The binder covered an exposed strand edge, a neighbouring helix and a projecting pair of strands on a eukaryotic 2-oxoacid dehydrogenase acyltransferase catalytic domain-containing protein.

Target sequence: MKLREDLNSFGKSSKAGDYKLSLNDFIIKAAGLALRAVPEVNSSWRGDSIRRYNSVHINVAVNTSKGLLTPIVKDVDKIGLKGISMSVKEKAARAVEGKSTMEDLQSGTFTISNLGMFGISQFAAVINPPQAAILAVGTTKRVPTIIDGKVEASNILSVTLSADHRVVDGAVGAQWLQVFKDLLENPIKFLL

Starting minibinder, 63 residues: MLAVLHYEPLPDGFYTISLFMIDNEKYKDNAVKVEFEKDEDGKLIMIIFYREDGKIVKDILKL

Backbone model:
């Protein structure tokens, strides 16, 4: 992602300290903005009704020695990439050290599970109740493609949205992913 | 970058949609049609793209 490289270069020259944006930071931000744009996904099933959340808070999965924890990143639609990156790093470090606070582990409105560090290229995650959806993020993979009759290699990234059809019908889920895709392709839109 | 969606229904009213984002310079958002192939166990193994480049051209991505 070209914008990520540009922002990382700027960050090294700024007085904000040494920070490096990851692809995961962009994915979290894009998901948060997509939840604002397609708010039906930013919802929960309440047994007999649907609750739509006004805020966008994303639980980001962290694997620890004692199991999976999902610390919260609050207000993802409103904070910048640096704020997201610092929040994730801080809360992931506490989670790994077994020092997560009750506030860290609050239930958000949506969940992202990224297993790319384990080399998993594609998977489906289990929804974190009562949330209506979860995004699974795989590792980038270099795959063979046949283009114009010639074998080439292409980089592929796959993400999988799991959703409760009672809350998020298939068309709405697809719309969310289209917005998510547009944001990742044009991350300058994060600044608008 | 070319993006492809694959829908899969699950039991009990759940489903997944997978988004495959392919970073290849020749895929400049001009795909006309996409097909999927699965193995005998239902696992997705191939994405087939049809694009216009003066005519309809078939490209293959093996997963």
């Amino acid at each position: 992602m070209k914008l990520r490289e540009d922002l990382n270069s700027f960050g090294k020259s700024s007085k904000a300290g040494d920070y490096k944006l990851s692809l995961n930071d962009f994915i979290i931000k894009a998901a948060g903005l997509a939840l604002r744009a397609v708010p039906e996904v930013n919802s929960s099933w309440r047994g007999d009704s649907i609750r739509r959340y006004n805020s966008v808070h994303i639980n980001v999965a962290v694997n620890t020695s004692k199991g999976l924890l999902t610390p919260i990143v609050k207000d993802v639609d409103k904070i910048g990439l640096k704020g997201i990156s610092m929040s994730v790093k801080e809360k992931a470090a506490r989670a790994v050290e077994g020092k997560s606070t009750m506030e860290d582990l609050q239930s958000g409105t949506f969940t992202i599970s990224n297993l790319g560090m384990f080399g998993i290229s594609q998977f489906a995650a289990v929804i974190n109740p009562p949330q209506a959806a979860i995004l699974a993020v795989g590792t980038t993979k270099r795959v063979p493609t046949i283009i114009d009759g010639k074998v080439e290699a292409s980089n592929i990234l796959s993400v999988t949205l799991s959703a409760d059809h009672r809350v998020v019908d298939g068309a709405v889920g697809a719309q969310w992913l289209q917005v998510f895709k547009d944001l990742l392709e044009n991350p300058i839109k994060f600044l608008l | 970058m070319l993006a492809v969606l694959h829908y899969e229904p699950l039991p009990d009213g759940f489903y997944t949609i997978s988004l495959f984002m392919i970073d290849n310079e020749k895929y400049k958002d001009n795909a006309v049609k996409v097909e999927f192939e699965k193995d005998e166990d239902g696992k997705l193994i191939m994405i087939i793209f049809y694009r216009e480049d003066g005519k309809i051209v078939k490209d293959i991505l093996k997963l």

The binder's second strand paired with the target backbone from N155 to A163, while its last strand ran beside target P144 to D148. Each round altered the best design so far, called the parent sequence. All structures and effects on binding were computational judgements drawn from predicted interfaces, and none was measured.

## Round 1: A3->I + F20->L

Binder A3 rested against target K181, and F20 against target Q122, I156 and S158. Predicted affinity following these substitutions turned out lower, and the parent was kept. The variant could not be placed reliably, leaving it unclear whether added bulk at position 3 or the missing ring at position 20 mattered.

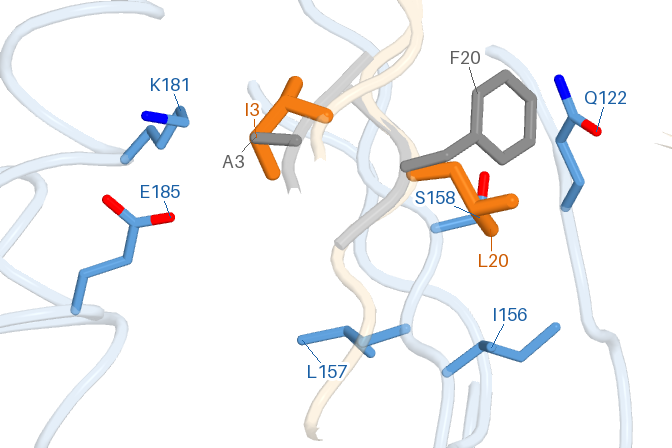
A3->I + F20->L near target Q122, I156, S158 and K181, with old side chains gray, new ones orange and target residues blue. The close-ups each come from a single predicted structure, whose polar contacts are dashed; some don't hold up in repeat predictions, and the text doesn't count them.

## Round 2: A3->Q + L63->Y

Binder A3 lay on target K181, while the terminal L63 only grazed target K141 and I156. The variant showed greatly reduced predicted binding and was discarded. Both replacements were larger and more polar, but no dependable model of the complex emerged to explain the loss.

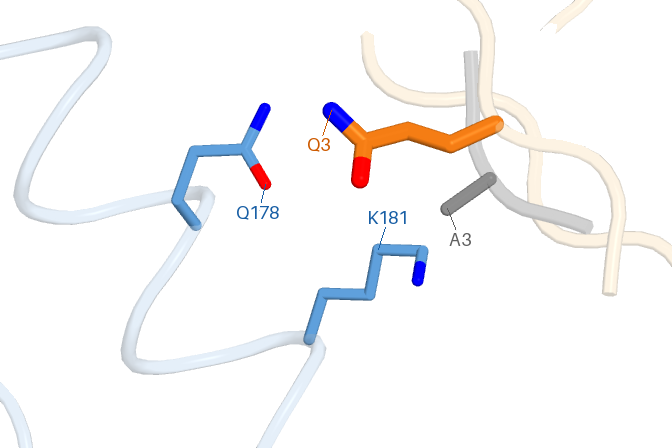
A3->Q beside target Q178 and K181.

## Round 3: I17->H + M21->S

On the binder's second strand, I17 touched target G173, A174 and L177, and M21 touched target L157, V159 and L184. The binder bearing both substitutions was predicted to engage less tightly than the parent, which was retained. Backbone pairing survived, but H17 lost target G173 and S21 lost methionine's hydrophobic contacts. Polar side chains probably covered this nonpolar surface less well.

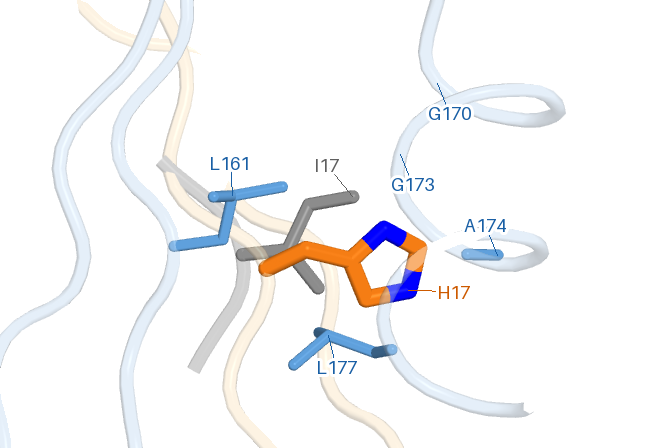
I17->H among target L161, G173, A174 and L177.

## Round 4: K26->F + I60->M

Binder loop residue K26 leaned on target I147 and formed salt bridges with D148 and E152. In the last strand, I60 lay against target I146 and bonded to its backbone. In short, binding was expected to be far worse, so the parent stayed. No trustworthy arrangement was obtained, although phenylalanine's inability to form salt bridges may have contributed.

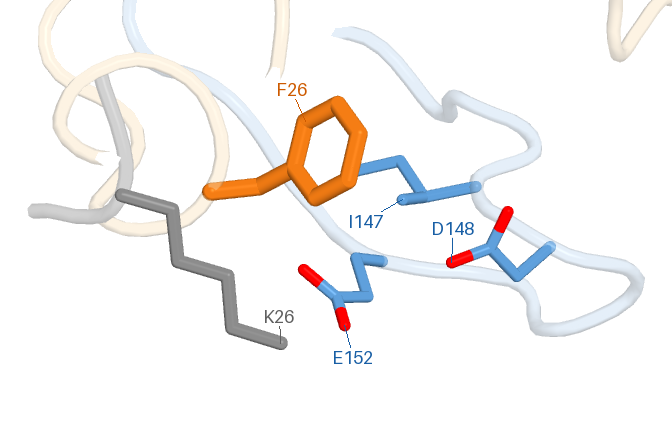
K26->F near target I147, D148 and E152.

## Round 5: A3->M + D59->V

Binder A3 contacted target K181. D59 touched target I147 and bonded to the backbone of D148, bringing like charges together. Computed affinity following these substitutions came out higher, and the variant became the parent.

M3 additionally reached target E185, while V59 lightly brushed target V143, P144, T145 and I156. Binder K58 now paired with target I146, formerly the partner of I60, suggesting that the last strand had slid by two residues. This shift and relief of charge repulsion may have helped, though neither substitution was tested alone.

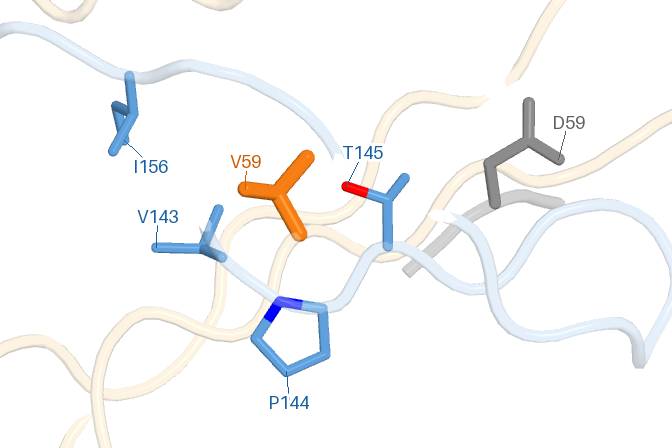
D59->V near target V143, P144, T145 and I156, with the old binder overlaid on the new pose.

## Round 6: Y15->F + S18->T

Binder Y15 nestled among target A163, H165, V168, D169 and G170, hydrogen bonding to the V168 and D169 backbone. S18 bonded to target Q122 and T160. The variant showed improved predicted binding, and both substitutions were carried forward.

F15 kept the ring contacts without the hydroxyl's bonds, and T18 kept serine's partners. The contacts offered no clear explanation, although threonine's preference for strands may have steadied the pairing.

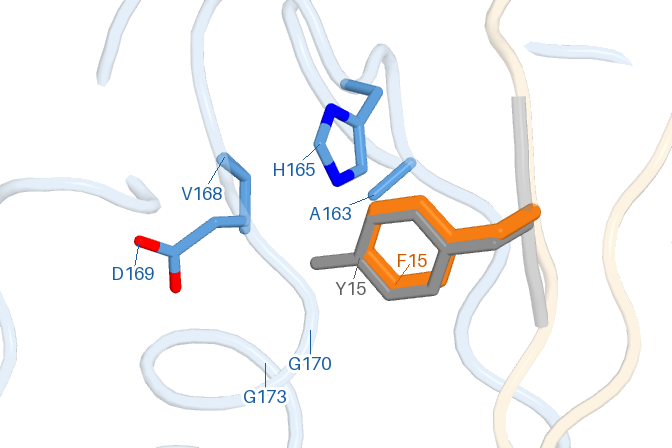
Y15->F among target A163, H165, V168, D169 and G170.

## Round 7: F15->R + L61->Q + L63->V

Binder F15 occupied the pocket around target H165 and V168. In the tail, L61 skimmed target K141 and I156, and L63 skimmed target P144. The binder bearing all three substitutions was modelled as engaging far less tightly and was dropped. Its placement was uncertain, but exchanging a packed ring for a flexible, charged chain was a plausible cost.

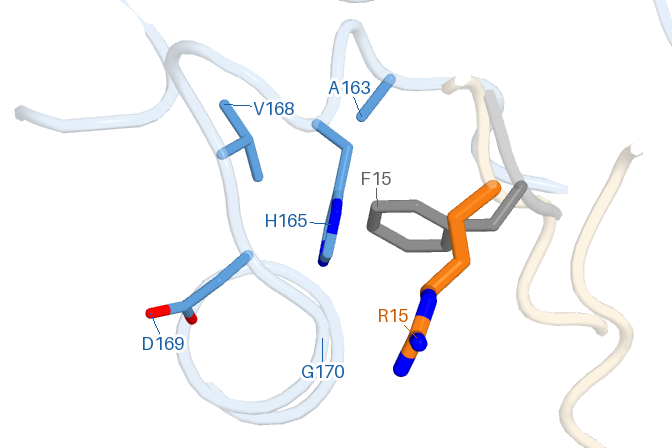
F15->R beside target A163, H165, V168 and D169.

## Round 8: G13->F + F15->T + L61->I

Binder G13 made a backbone bond to target H165, F15 filled the adjacent pocket, and L61 lay loosely by target K141 and I156. The prediction, in brief, was much worse binding, and the parent stood. Without a reliable structure, the absent ring at position 15 and the loss of glycine's flexibility remained only possible causes.

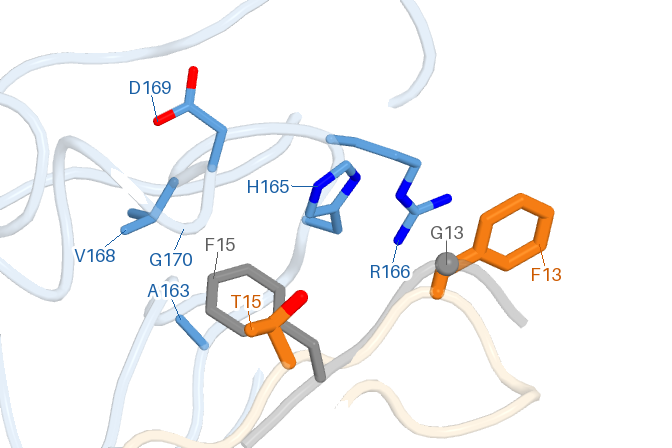
G13->F + F15->T near target A163, H165, R166 and V168.

## Round 9: M3->A + G42->N + V57->I

Binder M3 touched target K181 and E185, V57 touched target I147, and loop residue G42 had no persistent target partner. Predicted affinity following the substitutions turned out higher, giving a new parent.

A3 kept only target K181, N42 stayed off the interface, and I57 grazed target I146 and I147. Elsewhere, binder M1 gained target K181 and E185, and L19 regained target L177. The benefit may therefore have come indirectly, through better seating against the helix.

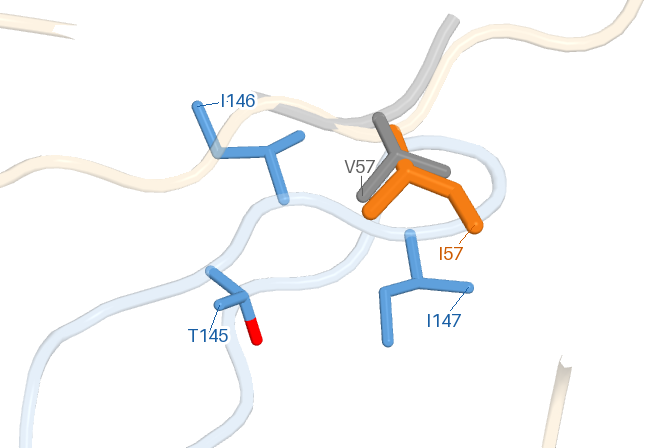
V57->I beside target T145, I146 and I147.

## Round 10: F14->H + F15->D + F20->Y

Binder F14 covered target I127 and D164, F15 sat in its pocket, and F20 covered target I156 and S158. The variant showed sharply reduced computed binding and was set aside. H14 and Y20 preserved their predecessors' contacts, whereas the D15 side chain held only target H165. Leaving the pocket underfilled, with an acid near target D169, was a likely contributor.

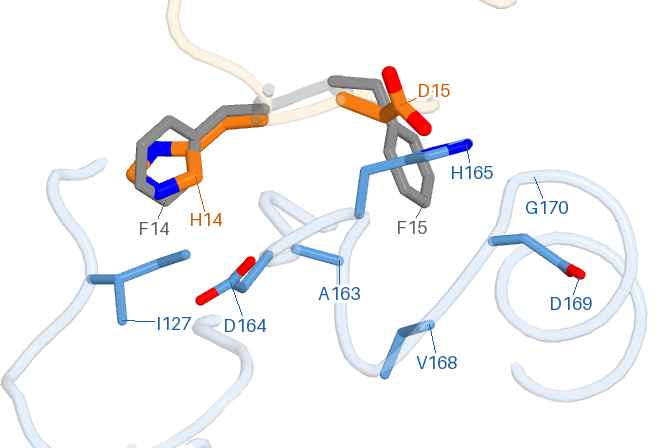
F14->H + F15->D near target I127, D164, H165 and D169.

## Round 11: F49->L + E52->K

Neither F49, in the binder's fourth strand, nor E52, in the following loop, contacted the target consistently. The binder bearing these substitutions was predicted to hold less tightly and was not adopted. The new residues also stayed clear, while binder M1 lost target K181. Contacts explained little here; an effect on the binder's own fold was possible.

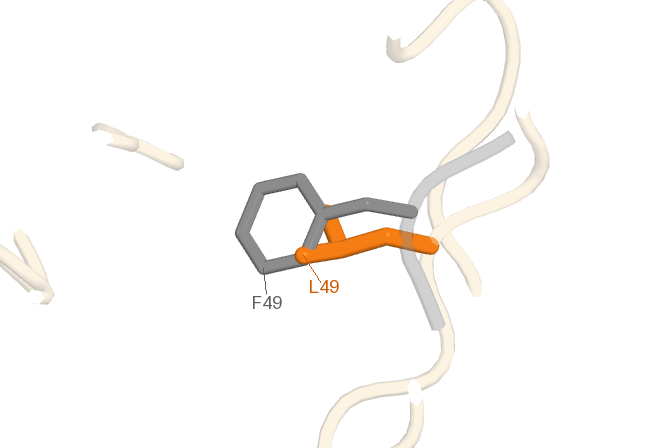
F49->L, with no target residue close enough to draw.

## Round 12: K26->R + K28->G

Binder K26 now only brushed target I147, D148 and E152, and K28 sat near the like charge of target K2. In short, far worse binding was expected, and the parent remained.

R26 formed a salt bridge with target D148, and the G28 backbone bonded to target E152. However, binder Y27 lost its packing against target I147, and binder D29 approached the like charge of E152. Rearrangement of the loop may have outweighed the new bonds.

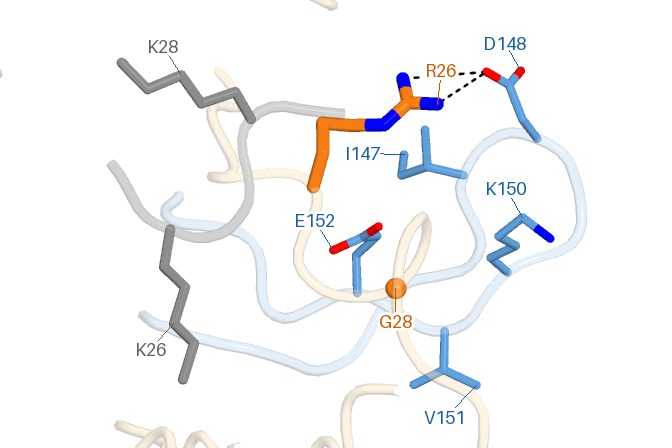
K26->R + K28->G near target I147, D148 and E152, with the old binder overlaid on the new pose.

## Round 13: F14->V + I17->W

Binder F14 lay on target I127 and D164, and I17 on target G170, G173, A174 and L177. Modelled affinity following the pair proved much lower, so neither was kept. V14 retained target I127, and W17 spread onto target A163 and V168, against which binder F15 no longer packed. Tryptophan apparently competed with its neighbour for space.

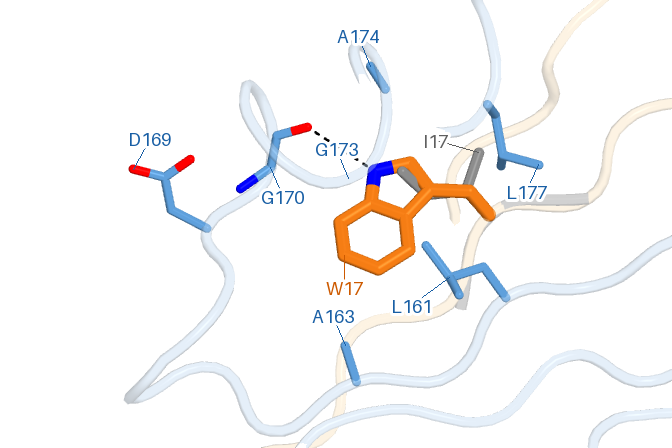
I17->W among target L161, A163, G170, G173 and L177.

## Round 14: T18->S + L19->I

Binder T18 touched target Q122 and bonded to T160, while L19 reached target V159, L177, F180 and K181. The variant showed greatly reduced predicted binding and was rejected. S18 bonded to both of threonine's partners, but I19 lost target L177 and F180. Isoleucine, which branches nearer the backbone, probably fitted the helix less well, although serine may have shared the cost.

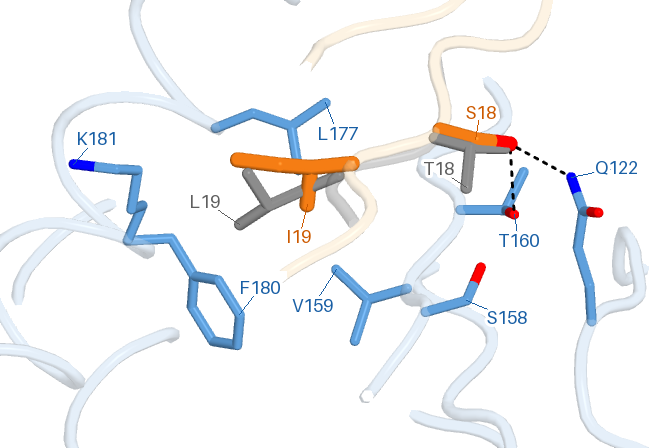
T18->S + L19->I near target Q122, V159, T160, L177 and F180.

## Round 15: F15->Y + L19->Y

Binder F15 occupied the pocket by target H165, and L19 bridged target V159 and the helix. The binder bearing both tyrosines was predicted to engage far less tightly, leaving the parent in place. Y15 recovered its original hydrogen bonds, but Y19, like I19, missed target L177 and F180. This again suggested a shape requirement at position 19, without isolating it.

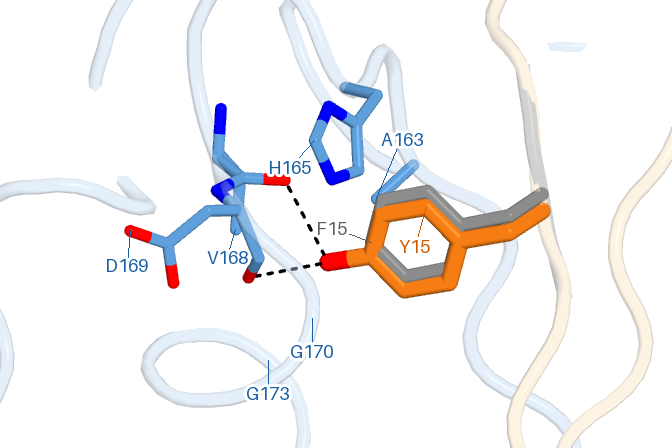
F15->Y among target A163, H165, V168 and D169.

## What the predictions favored

The best design came from round 9 and was predicted to bind far better than the start. It carried Y15->F + S18->T + G42->N + V57->I + D59->V, with position 3 restored to alanine.

Final sequence: MLAVLHYEPLPDGFFTITLFMIDNEKYKDNAVKVEFEKDEDNKLIMIIFYREDGKIIKVILKL

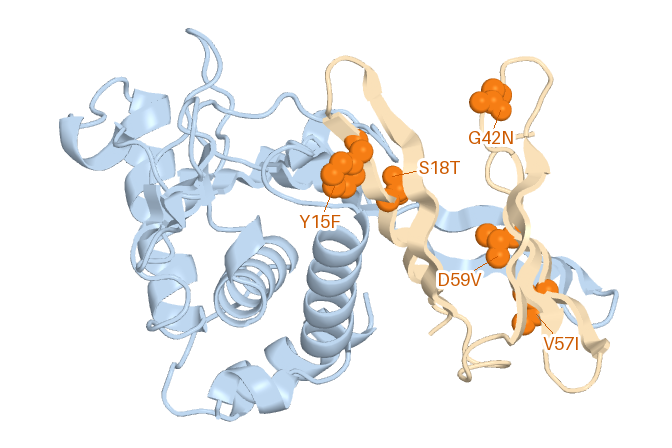
The final complex, with the target pale blue, the binder pale orange and side chains that differ from the start as orange spheres.

The predictions favored a binder strand paired along the target's exposed edge, with closely fitting nonpolar side chains facing the helix: an aromatic ring at 15, a compact isoleucine at 17, leucine at 19 and methionine at 21. On the strand's other face, the preferred design had phenylalanines at 14 and 20, and threonine at 18 bonding to target T160. Binder K58 and I60 supplied further backbone pairing with target I146 and P144, on either side of an uncharged V59.

Because substitutions came in groups, these preferences remained inferences. The predictions disfavored variants with charged or small residues at 15, polar residues at 17 and 21, excess bulk at 17, a different shape at 19, or a remodelled loop at 26 to 28, even when new contacts appeared.